The target is the CheY chemotaxis protein, or a CheY-like receiver (REC) domain, from Paracoccus chinensis.

Target sequence: MTANPPLAALKGCRVLVVEDEFFQAKDLARALSEAGAVPVGPVPSFRDAVEALDRNDVIDAAVLDINLRGQMAYEVADVLASRGIPFLFATGYDPELLPEAHRDRPIYEKPFRMDYLLAGVASLCAQSAAKA

Starting antibody Fv, numbered sequentially along each chain: VH: QVQLQQSDAELVKPGASVKISCKASGYKFTDSAMHWAKQKPEQGLEWIGYIDIRRGRTKYNEKFKGKATLTADKSSSTAYMQLNSLTSEDSAVYFCKRQSPRHWGQGTTLTVSS VL: DIQMTQSPASLSVSVGETVTITCRASENVYTLVAWYQQKQGKSPQLLVYAAYLLADGVPSRFSGSGSGTQYSLKINSLQSEDFGSYYCQHSFDLTWTFGGGTRLEIK

Backbone model:
Amino acid sequence: MTANPPLAALKGCRVLVVEDEFFQAKDLARALSEAGAVPVGPVPSFRDAVEALDRNDVIDAAVLDINLRGQMAYEVADVLASRGIPFLFATGYDPELLPEAHRDRPIYEKPFRMDYLLAGVASLCAQSAAKA
Amino acid sequence: QVQLQQSDAELVKPGASVKISCKASGYKFTDSAMHWAKQKPEQGLEWIGYIDIRRGRTKYNEKFKGKATLTADKSSSTAYMQLNSLTSEDSAVYFCKRQSPRHWGQGTTLTVSS
Amino acid sequence: DIQMTQSPASLSVSVGETVTITCRASENVYTLVAWYQQKQGKSPQLLVYAAYLLADGVPSRFSGSGSGTQYSLKINSLQSEDFGSYYCQHSFDLTWTFGGGTRLEIK
Repeated sequence: MTANPPLAALKGCRVLVVEDEFFQAKDLARALSEAGAVPVGPVPSFRDAVEALDRNDVIDAAVLDINLRGQMAYEVADVLASRGIPFLFATGYDPELLPEAHRDRPIYEKPFRMDYLLAGVASLCAQSAAKA
Repeated sequence: QVQLQQSDAELVKPGASVKISCKASGYKFTDSAMHWAKQKPEQGLEWIGYIDIRRGRTKYNEKFKGKATLTADKSSSTAYMQLNSLTSEDSAVYFCKRQSPRHWGQGTTLTVSS
Repeated sequence: DIQMTQSPASLSVSVGETVTITCRASENVYTLVAWYQQKQGKSPQLLVYAAYLLADGVPSRFSGSGSGTQYSLKINSLQSEDFGSYYCQHSFDLTWTFGGGTRLEIK
């Protein structure tokens, strides 16, 4: 076993993607799927994220854009935290604008390297599996 | 087709214990938590608690801590609720419910009589 | 636990009328609210989830709304089959408490 979980931790990991920019959302979902994860969404808004959370039994990890349309990422983050779902932010928005409750979450500033983001998501998937 | 089939009605004496079953079919049992609710005659629904089948983690409504114990058997796809130290206040219909999507069992009537 | 305060406890109304039932959560539940209908002697049935999304097969005369701590179920043009009990439930965290219920009776 390697010292870091390889991208193999993504296999079968169900990852909610909350991102309102169409091409970015598709690129991330494609990269996750090609790495063996199961993207949920992508969803472009808080309301669609709530629907996805309410329709899906298993969400192992999440990737959030801070600046969703209407700036509702903080509310999605609150719901994910209340359910114990690990998440990270992938954003072009200033991370110093995050509420204090979420400032210690991993942050990937746009433009980010996809391989770094996938490694971050793999770490979340490993956290979710270890809690079993 | 998702189905939650609960065990038959029970008539028991005060002080006894009972174990109500909820057999799941039509989905992967470990992919969803199971919730339980109580409904006394002519009264509302009370949430008892849930069990995360995959992780075995439980959470209870404070009113039911010590009264209810939630377990599951993955090999038989069956969730269980044990109720201890029964009194007439425990006479009710008890439902299991899948967390998501929200499918309900048919209910199990428990009658505790002296 | 998050409390759901449902009102009214009962309503007596006529077929064809419009009804609104409300639930107040003791804290923000982020639109994670479901509404159920229960006929006497039956299991509850999901009507609305995520505050405003209709479950499959539910007539469009039902609608849900709300945000924050305040949520409502509205029934337009009541039909005879709509009489029964109604419950809200939050699903924000893992303590899925119910509202006290509303009995809807024919006038």

All structures here are predicted, and the effect of each sequence change is inferred from those predictions rather than measured.

## Mutant 1

How does light-chain L32F + Y52D compare with the starting design?

It scores above the start and becomes the current lead. In CDR-L1, F32 keeps leucine's contacts with target V50 and V79 and also reaches L53. In CDR-L2, D52 forms a salt bridge with target R47, which tyrosine only rested against. Fuller hydrophobic packing and charge pairing could both contribute, despite a lost backbone hydrogen bond between light-chain F92 and target S82.

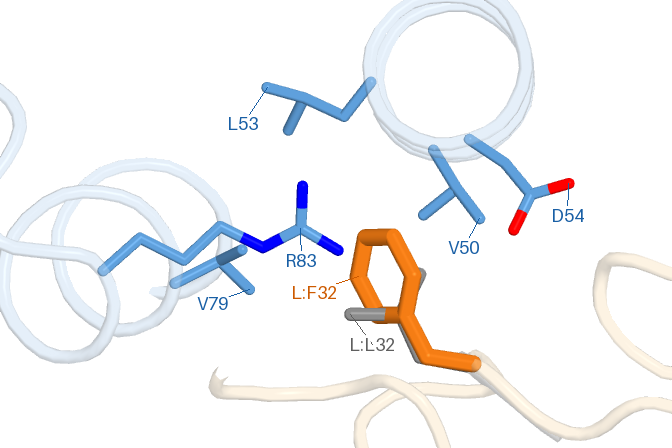
Light-chain L32F near target V50, L53 and V79, with the old side chain gray, the new one orange and target residues blue. These views use one predicted model apiece and draw its polar contacts as dashes; the description keeps to bonds found in a majority of the models.

## Mutant 2

What happens with heavy-chain S32W + light-chain L94R?

The modelled interaction gets much weaker, so the lead stays. Previously, S32 in CDR-H1 hydrogen-bonded to target D57, and L94 in CDR-L3 lay against target R83. The mutant cannot be placed reliably, so its contacts are unknown. Tryptophan may be too bulky, or the new arginine may repel R83.

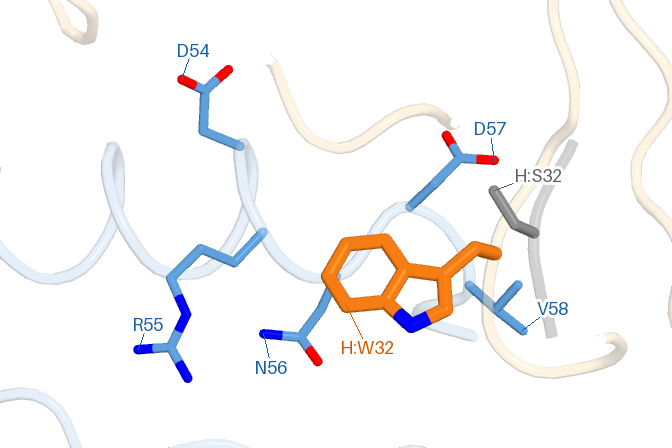
Heavy-chain S32W beside target N56, D57 and V58.

## Mutant 3

Is heavy-chain A33R + light-chain L94I expected to help or hurt?

It is expected to help, and both changes are carried forward. R33 in CDR-H1 retains alanine's backbone hydrogen bond to target D57 and adds packing there, plausibly suiting this acidic site. Heavy-chain S100 gains a hydrogen bond to D57 as heavy-chain S32 loses one. Light-chain I94 only grazes target S82, whereas leucine contacted R83.

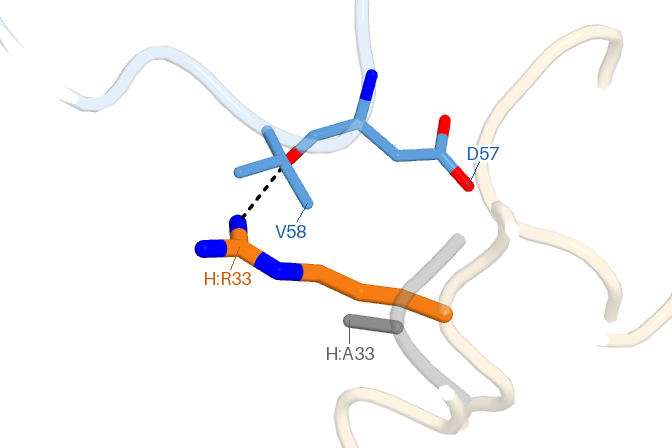
Heavy-chain A33R with target D57 and V58.

## Mutant 4

How does heavy-chain D31N + R33T with light-chain F92Y fare?

It underperforms in silico and is dropped. Heavy-chain position 31 stays marginal, brushing target V58 instead of D57. T33 still hydrogen-bonds to D57 but lacks arginine's charge. In CDR-L3, Y92 reproduces phenylalanine's packing on target V79 and S82 and its backbone bond to R83. The cost may lie in two contacts lost elsewhere: heavy-chain S100's hydrogen bond to D57 and light-chain F32's packing against R83.

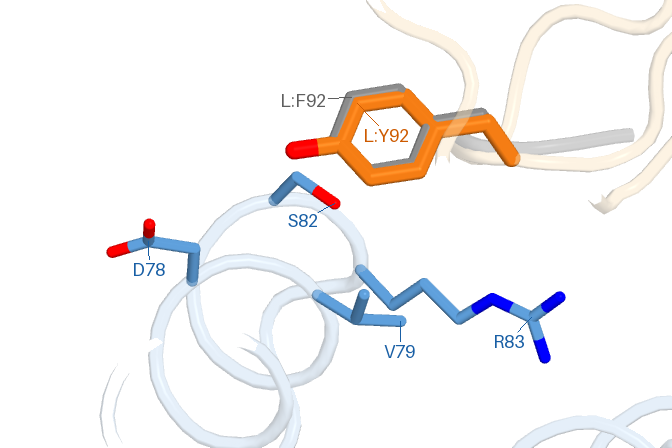
Light-chain F92Y with target V79, S82 and R83.

## Mutant 5

What about heavy-chain R55N + P101S with light-chain F92Y?

This combination is computed to be favorable and becomes the current lead. N55 in CDR-H2 gives up a salt bridge to target D60 but still touches A132. Position 101 in CDR-H3 has no lasting target contact either way, and light-chain Y92 keeps phenylalanine's contacts.

Heavy-chain R98 gains a salt bridge to target D57, while heavy-chain S100 and R102 lose their bonds to D54. Removing proline may let CDR-H3 settle differently, though no single change can be credited.

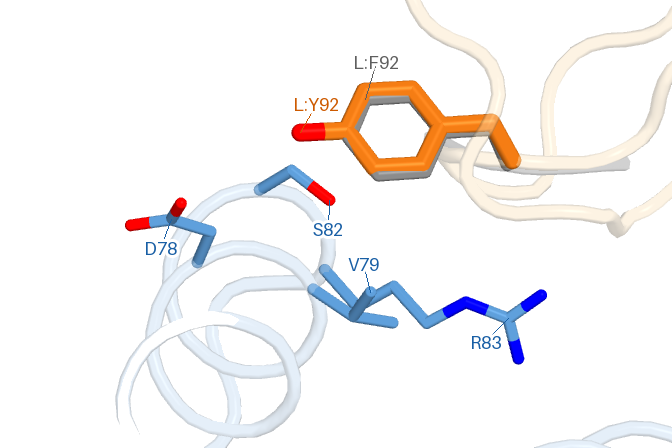
Light-chain F92Y beside target D78, V79, S82 and R83.

## Mutant 6

Where does heavy-chain D31N + light-chain D93I land?

It scores far below the current lead and is discarded. Heavy-chain position 31 still skims target D57 and V58. I93 in CDR-L3 sits against target S82 as aspartate did, and light-chain Y92 even gains a hydrogen bond to S82. The contacts do not explain the drop, although removing a negative charge near target R83 could matter.

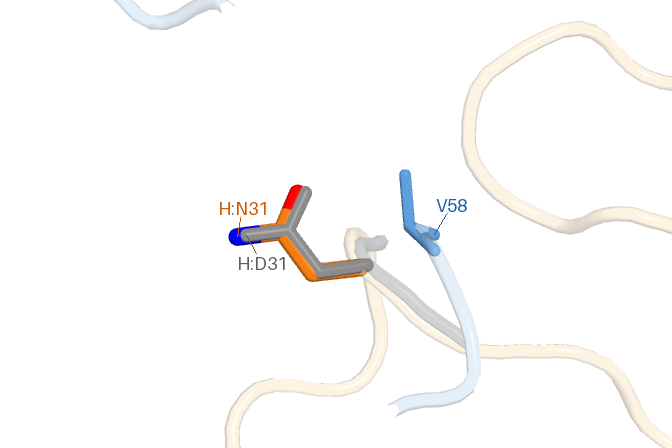
Heavy-chain D31N near target V58.

## Mutant 7

What does heavy-chain D31N + light-chain I94L do?

The predicted interaction is essentially unchanged, and the lead stands. N31 remains peripheral, and leucine meets target R83 as isoleucine does in the lead, though heavy-chain Q99 loses contact with target D57. Since D31N is tolerated here, D93I is the likelier cause of mutant 6's decline.

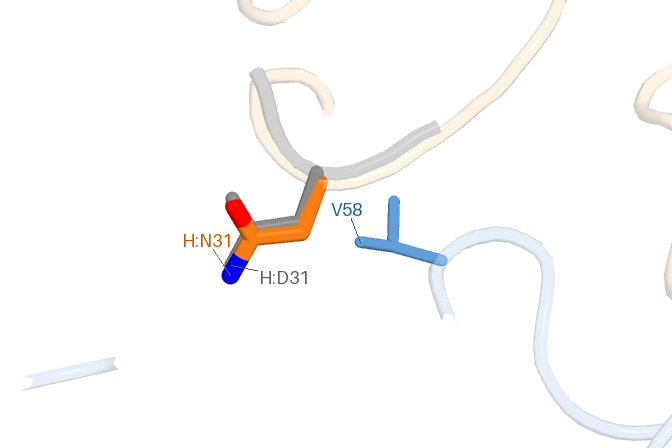
Heavy-chain D31N alongside target V58.

## Mutant 8

Does heavy-chain D52N + light-chain L53K shift the prediction?

It scores about level with the lead and is not kept. Heavy-chain position 52 in CDR-H2 has no persistent target contact in either form. K53 in CDR-L2 lies against target E51, as leucine did, but brings its positive charge close to target R47. Attraction and repulsion may roughly cancel.

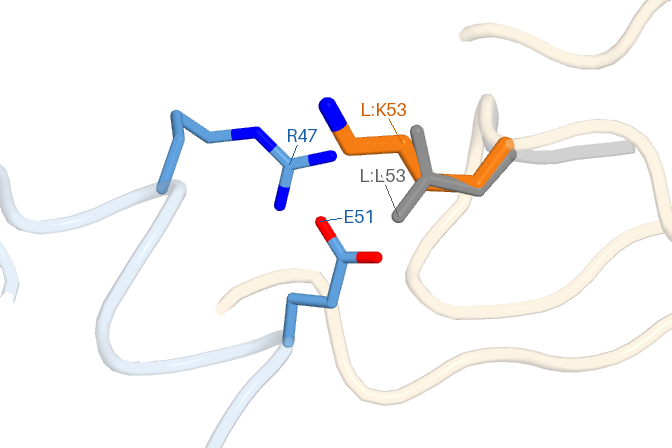
Light-chain L53K with target R47 and E51.

## Mutant 9

What follows from light-chain Y49A + D93N?

The pair is computed to be about neutral, leaving the lead in place. Framework residue Y49 hydrogen-bonded to target R55, whereas alanine just brushes D54, suggesting that the bond is dispensable. N93 touches target S82 and R83 only lightly. Asparagine preserves aspartate's size and polarity, which may matter more here than charge.

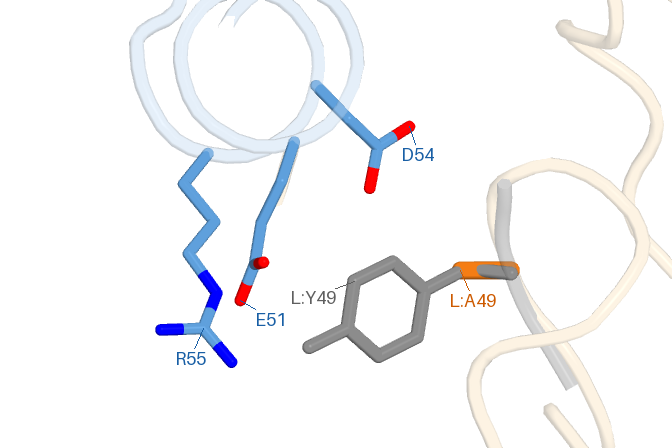
Light-chain Y49A near target E51, D54 and R55.

## Mutant 10

How does heavy-chain R54H + light-chain S91D perform?

The modelled interaction gets weaker, and neither change is kept. In CDR-H2, H54 rests on target V58 and loses arginine's salt bridge to D60. In CDR-L3, D91 retains the backbone hydrogen bond to target R83 but places a negative charge near target D54. Either the lost attraction or the added repulsion could account for the result.

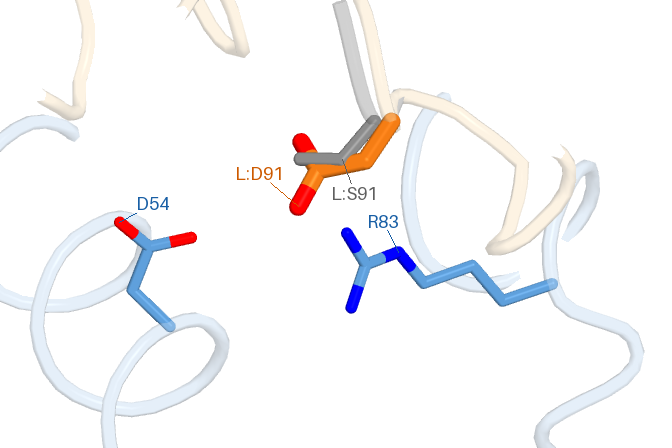
Light-chain S91D with target D54 and R83.

## Mutant 11

What is the effect of light-chain F32Q + I94W?

It is expected to hurt badly, so the lead is retained. Q32 hydrogen-bonds to target R83 but gives up phenylalanine's packing against V50, L53, V79 and R83. W94 contacts R83 as isoleucine did. One polar bond is probably a poor exchange for covering a hydrophobic patch, though tryptophan's bulk may also contribute.

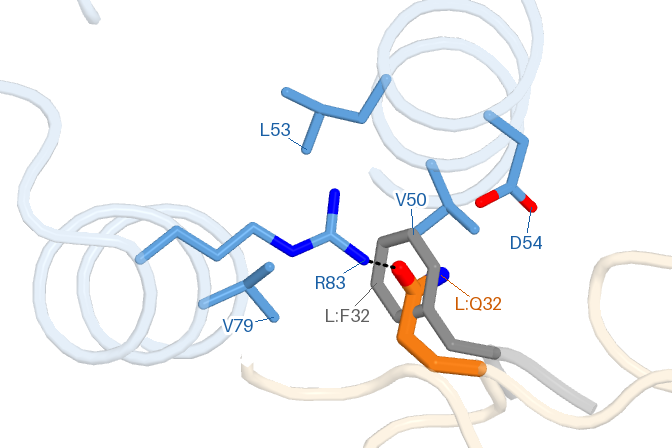
Light-chain F32Q with target V50, L53, V79 and R83.

## Mutant 12

How does heavy-chain N55R + S100R compare with the current lead?

It falls far short in silico and is set aside. Heavy-chain R55 regains its salt bridge to target D60 in place of asparagine's contact with A132. In CDR-H3, R100 lies against target R55 and D57 and bonds to the R55 backbone, but both of serine's hydrogen bonds to D57 disappear. Heavy-chain R33 also loses a backbone bond to D57, while heavy-chain S32 gains a hydrogen bond there. A long side chain at position 100 probably disrupts this close-fitting network.

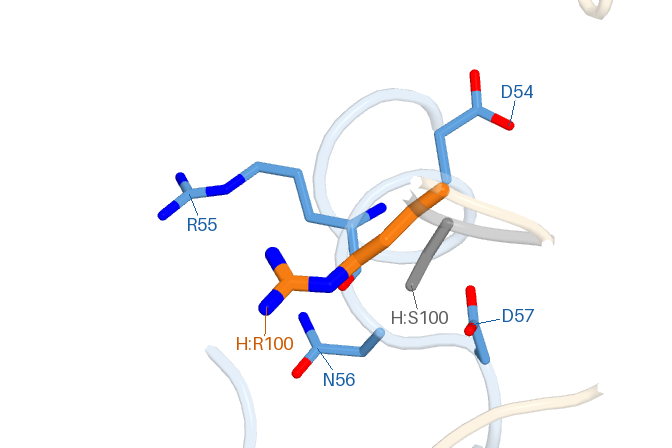
Heavy-chain S100R near target D54, R55 and D57.

## Mutant 13

What happens with light-chain Y49N + D93Y?

The pair is computed to be strongly unfavorable and is rejected. N49 loses the hydrogen bond to target R55 and only grazes D54, much like alanine in mutant 9. Y93 keeps aspartate's contact with target S82. Contacts alone do not explain the difference, but together with mutant 6 the result suggests that position 93 tolerates bulkier, more hydrophobic residues poorly.

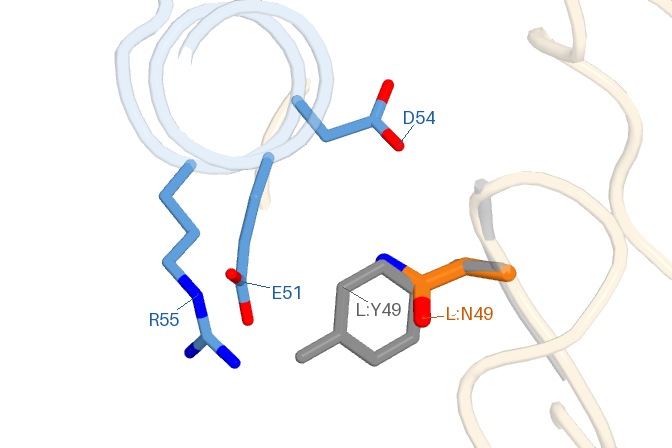
Light-chain Y49N beside target E51, D54 and R55.

## Mutant 14

How does heavy-chain D31N + light-chain T31G turn out?

It scores well below the lead, which stays. Heavy-chain N31 again skims target D57 and V58. In CDR-L1, glycine loses threonine's hydrogen bond to target R47 and makes only faint contact with R47 and V50. Heavy-chain R57 and Q99 also lose their contacts with target K131 and D57, respectively. Given mutant 7, T31G is the likelier cause, perhaps through both the missing hydroxyl and a looser loop.

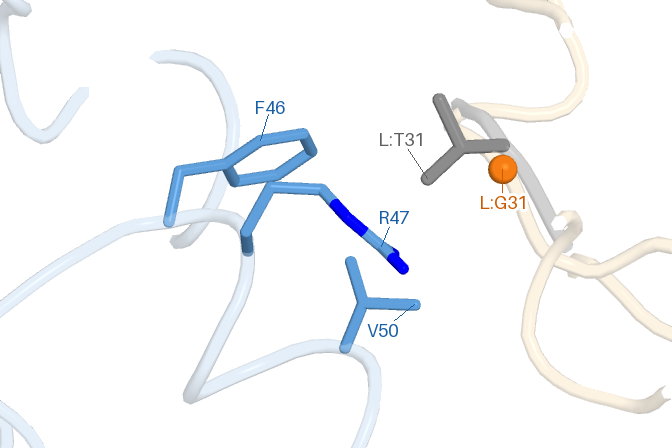
Light-chain T31G with target F46, R47 and V50.

## Mutant 15

Is heavy-chain R33L + light-chain F32L expected to help or hurt?

It is expected to hurt and is not adopted. Heavy-chain L33 keeps its own backbone bond to target D57 and packs there, but loses arginine's bond to the D57 backbone. Light-chain L32 covers target V50 and V79 without reaching L53 or R83. Both losses fit a preference for arginine and phenylalanine at these sites.

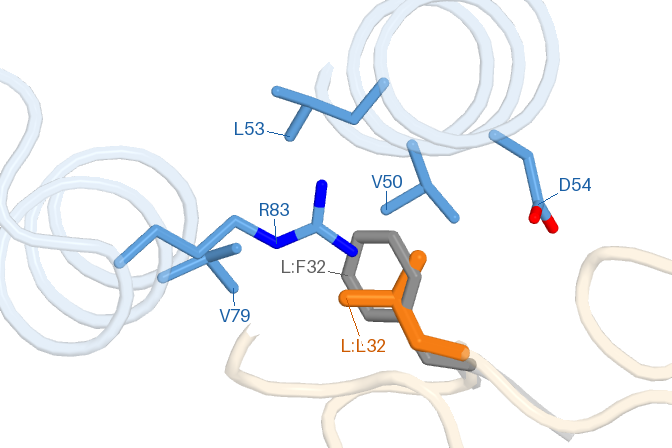
Light-chain F32L near target V50, L53, V79 and R83.

## Mutant 16

What does heavy-chain R33T with light-chain T31L + D93I do?

The modelled interaction weakens sharply, and the lead holds. Heavy-chain T33 still contacts target D57 but loses arginine's bond to its backbone. Light-chain L31 trades the hydrogen bond to target R47 for packing on F46 and V50, while I93 stays against S82. All three positions were also changed in earlier mutants that underperformed, so the blame cannot be divided.

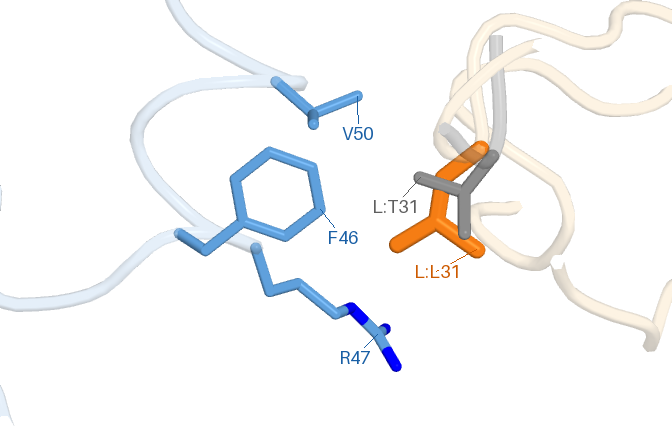
Light-chain T31L beside target F46, R47 and V50.

## Mutant 17

Where does light-chain Y49G + I94L land?

It roughly matches the lead in silico and does not replace it. G49 loses the hydrogen bond to target R55 and just brushes D54. L94 preserves the contact with target R83, while heavy-chain Q99 loses contact with D57. Again, the tyrosine appears dispensable, and leucine and isoleucine seem interchangeable at position 94.

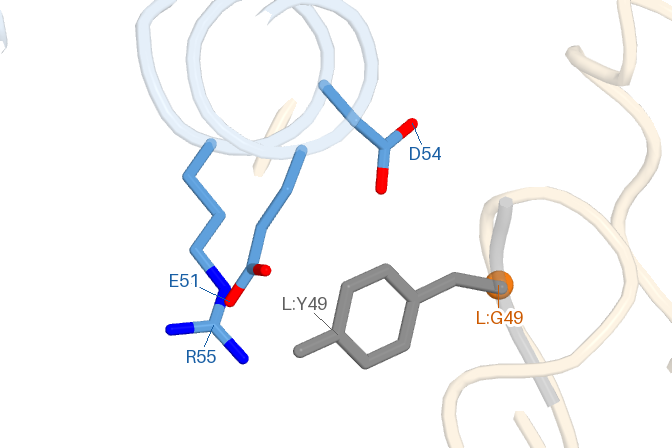
Light-chain Y49G with target E51, D54 and R55.

## What this target wants

The best design is mutant 5, which scores far above the start and has a confidently predicted interface. It carries heavy-chain A33R + R55N + P101S and light-chain L32F + Y52D + F92Y + L94I.

Final sequence: VH: QVQLQQSDAELVKPGASVKISCKASGYKFTDSRMHWAKQKPEQGLEWIGYIDIRNGRTKYNEKFKGKATLTADKSSSTAYMQLNSLTSEDSAVYFCKRQSSRHWGQGTTLTVSS VL: DIQMTQSPASLSVSVGETVTITCRASENVYTFVAWYQQKQGKSPQLLVYAADLLADGVPSRFSGSGSGTQYSLKINSLQSEDFGSYYCQHSYDITWTFGGGTRLEIK

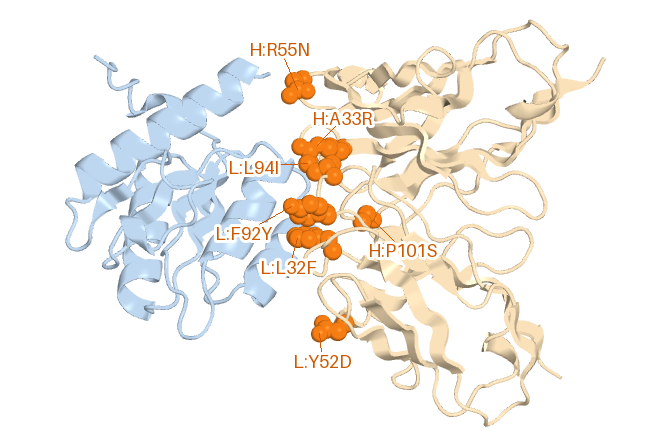
The final complex, with the target pale blue, the binder pale orange and side chains that differ from the start as orange spheres.

On the target's helices, the predictions favor aromatic packing. Light-chain F32 covers target V50, L53 and V79, flanked by light-chain Y92 and by Y30, which contacts target F46, E75, D78 and V79 but was never varied. Target R47 appears to want polar partners: a hydroxyl at light-chain 31 and an acid at light-chain 52.

At the target's acidic loop, the predictions favor positive charge and close hydrogen bonding. Heavy-chain R33, R98 and a small S100 engage target D57, while heavy-chain R54 pairs with D60. Light-chain 93 seems best kept small and polar. Heavy-chain 31 and 52 and light-chain 49, 53 and 94 tolerate some substitutions, without predicted gain in the current lead.

Because changes were tested in combination, these preferences are inferences. The predictions argue against bulk at heavy-chain 32 or 100, large hydrophobic residues at light-chain 93, arginine or tryptophan at light-chain 94, an acid at light-chain 91 near target D54, and giving up light-chain T31's hydroxyl or F32's ring.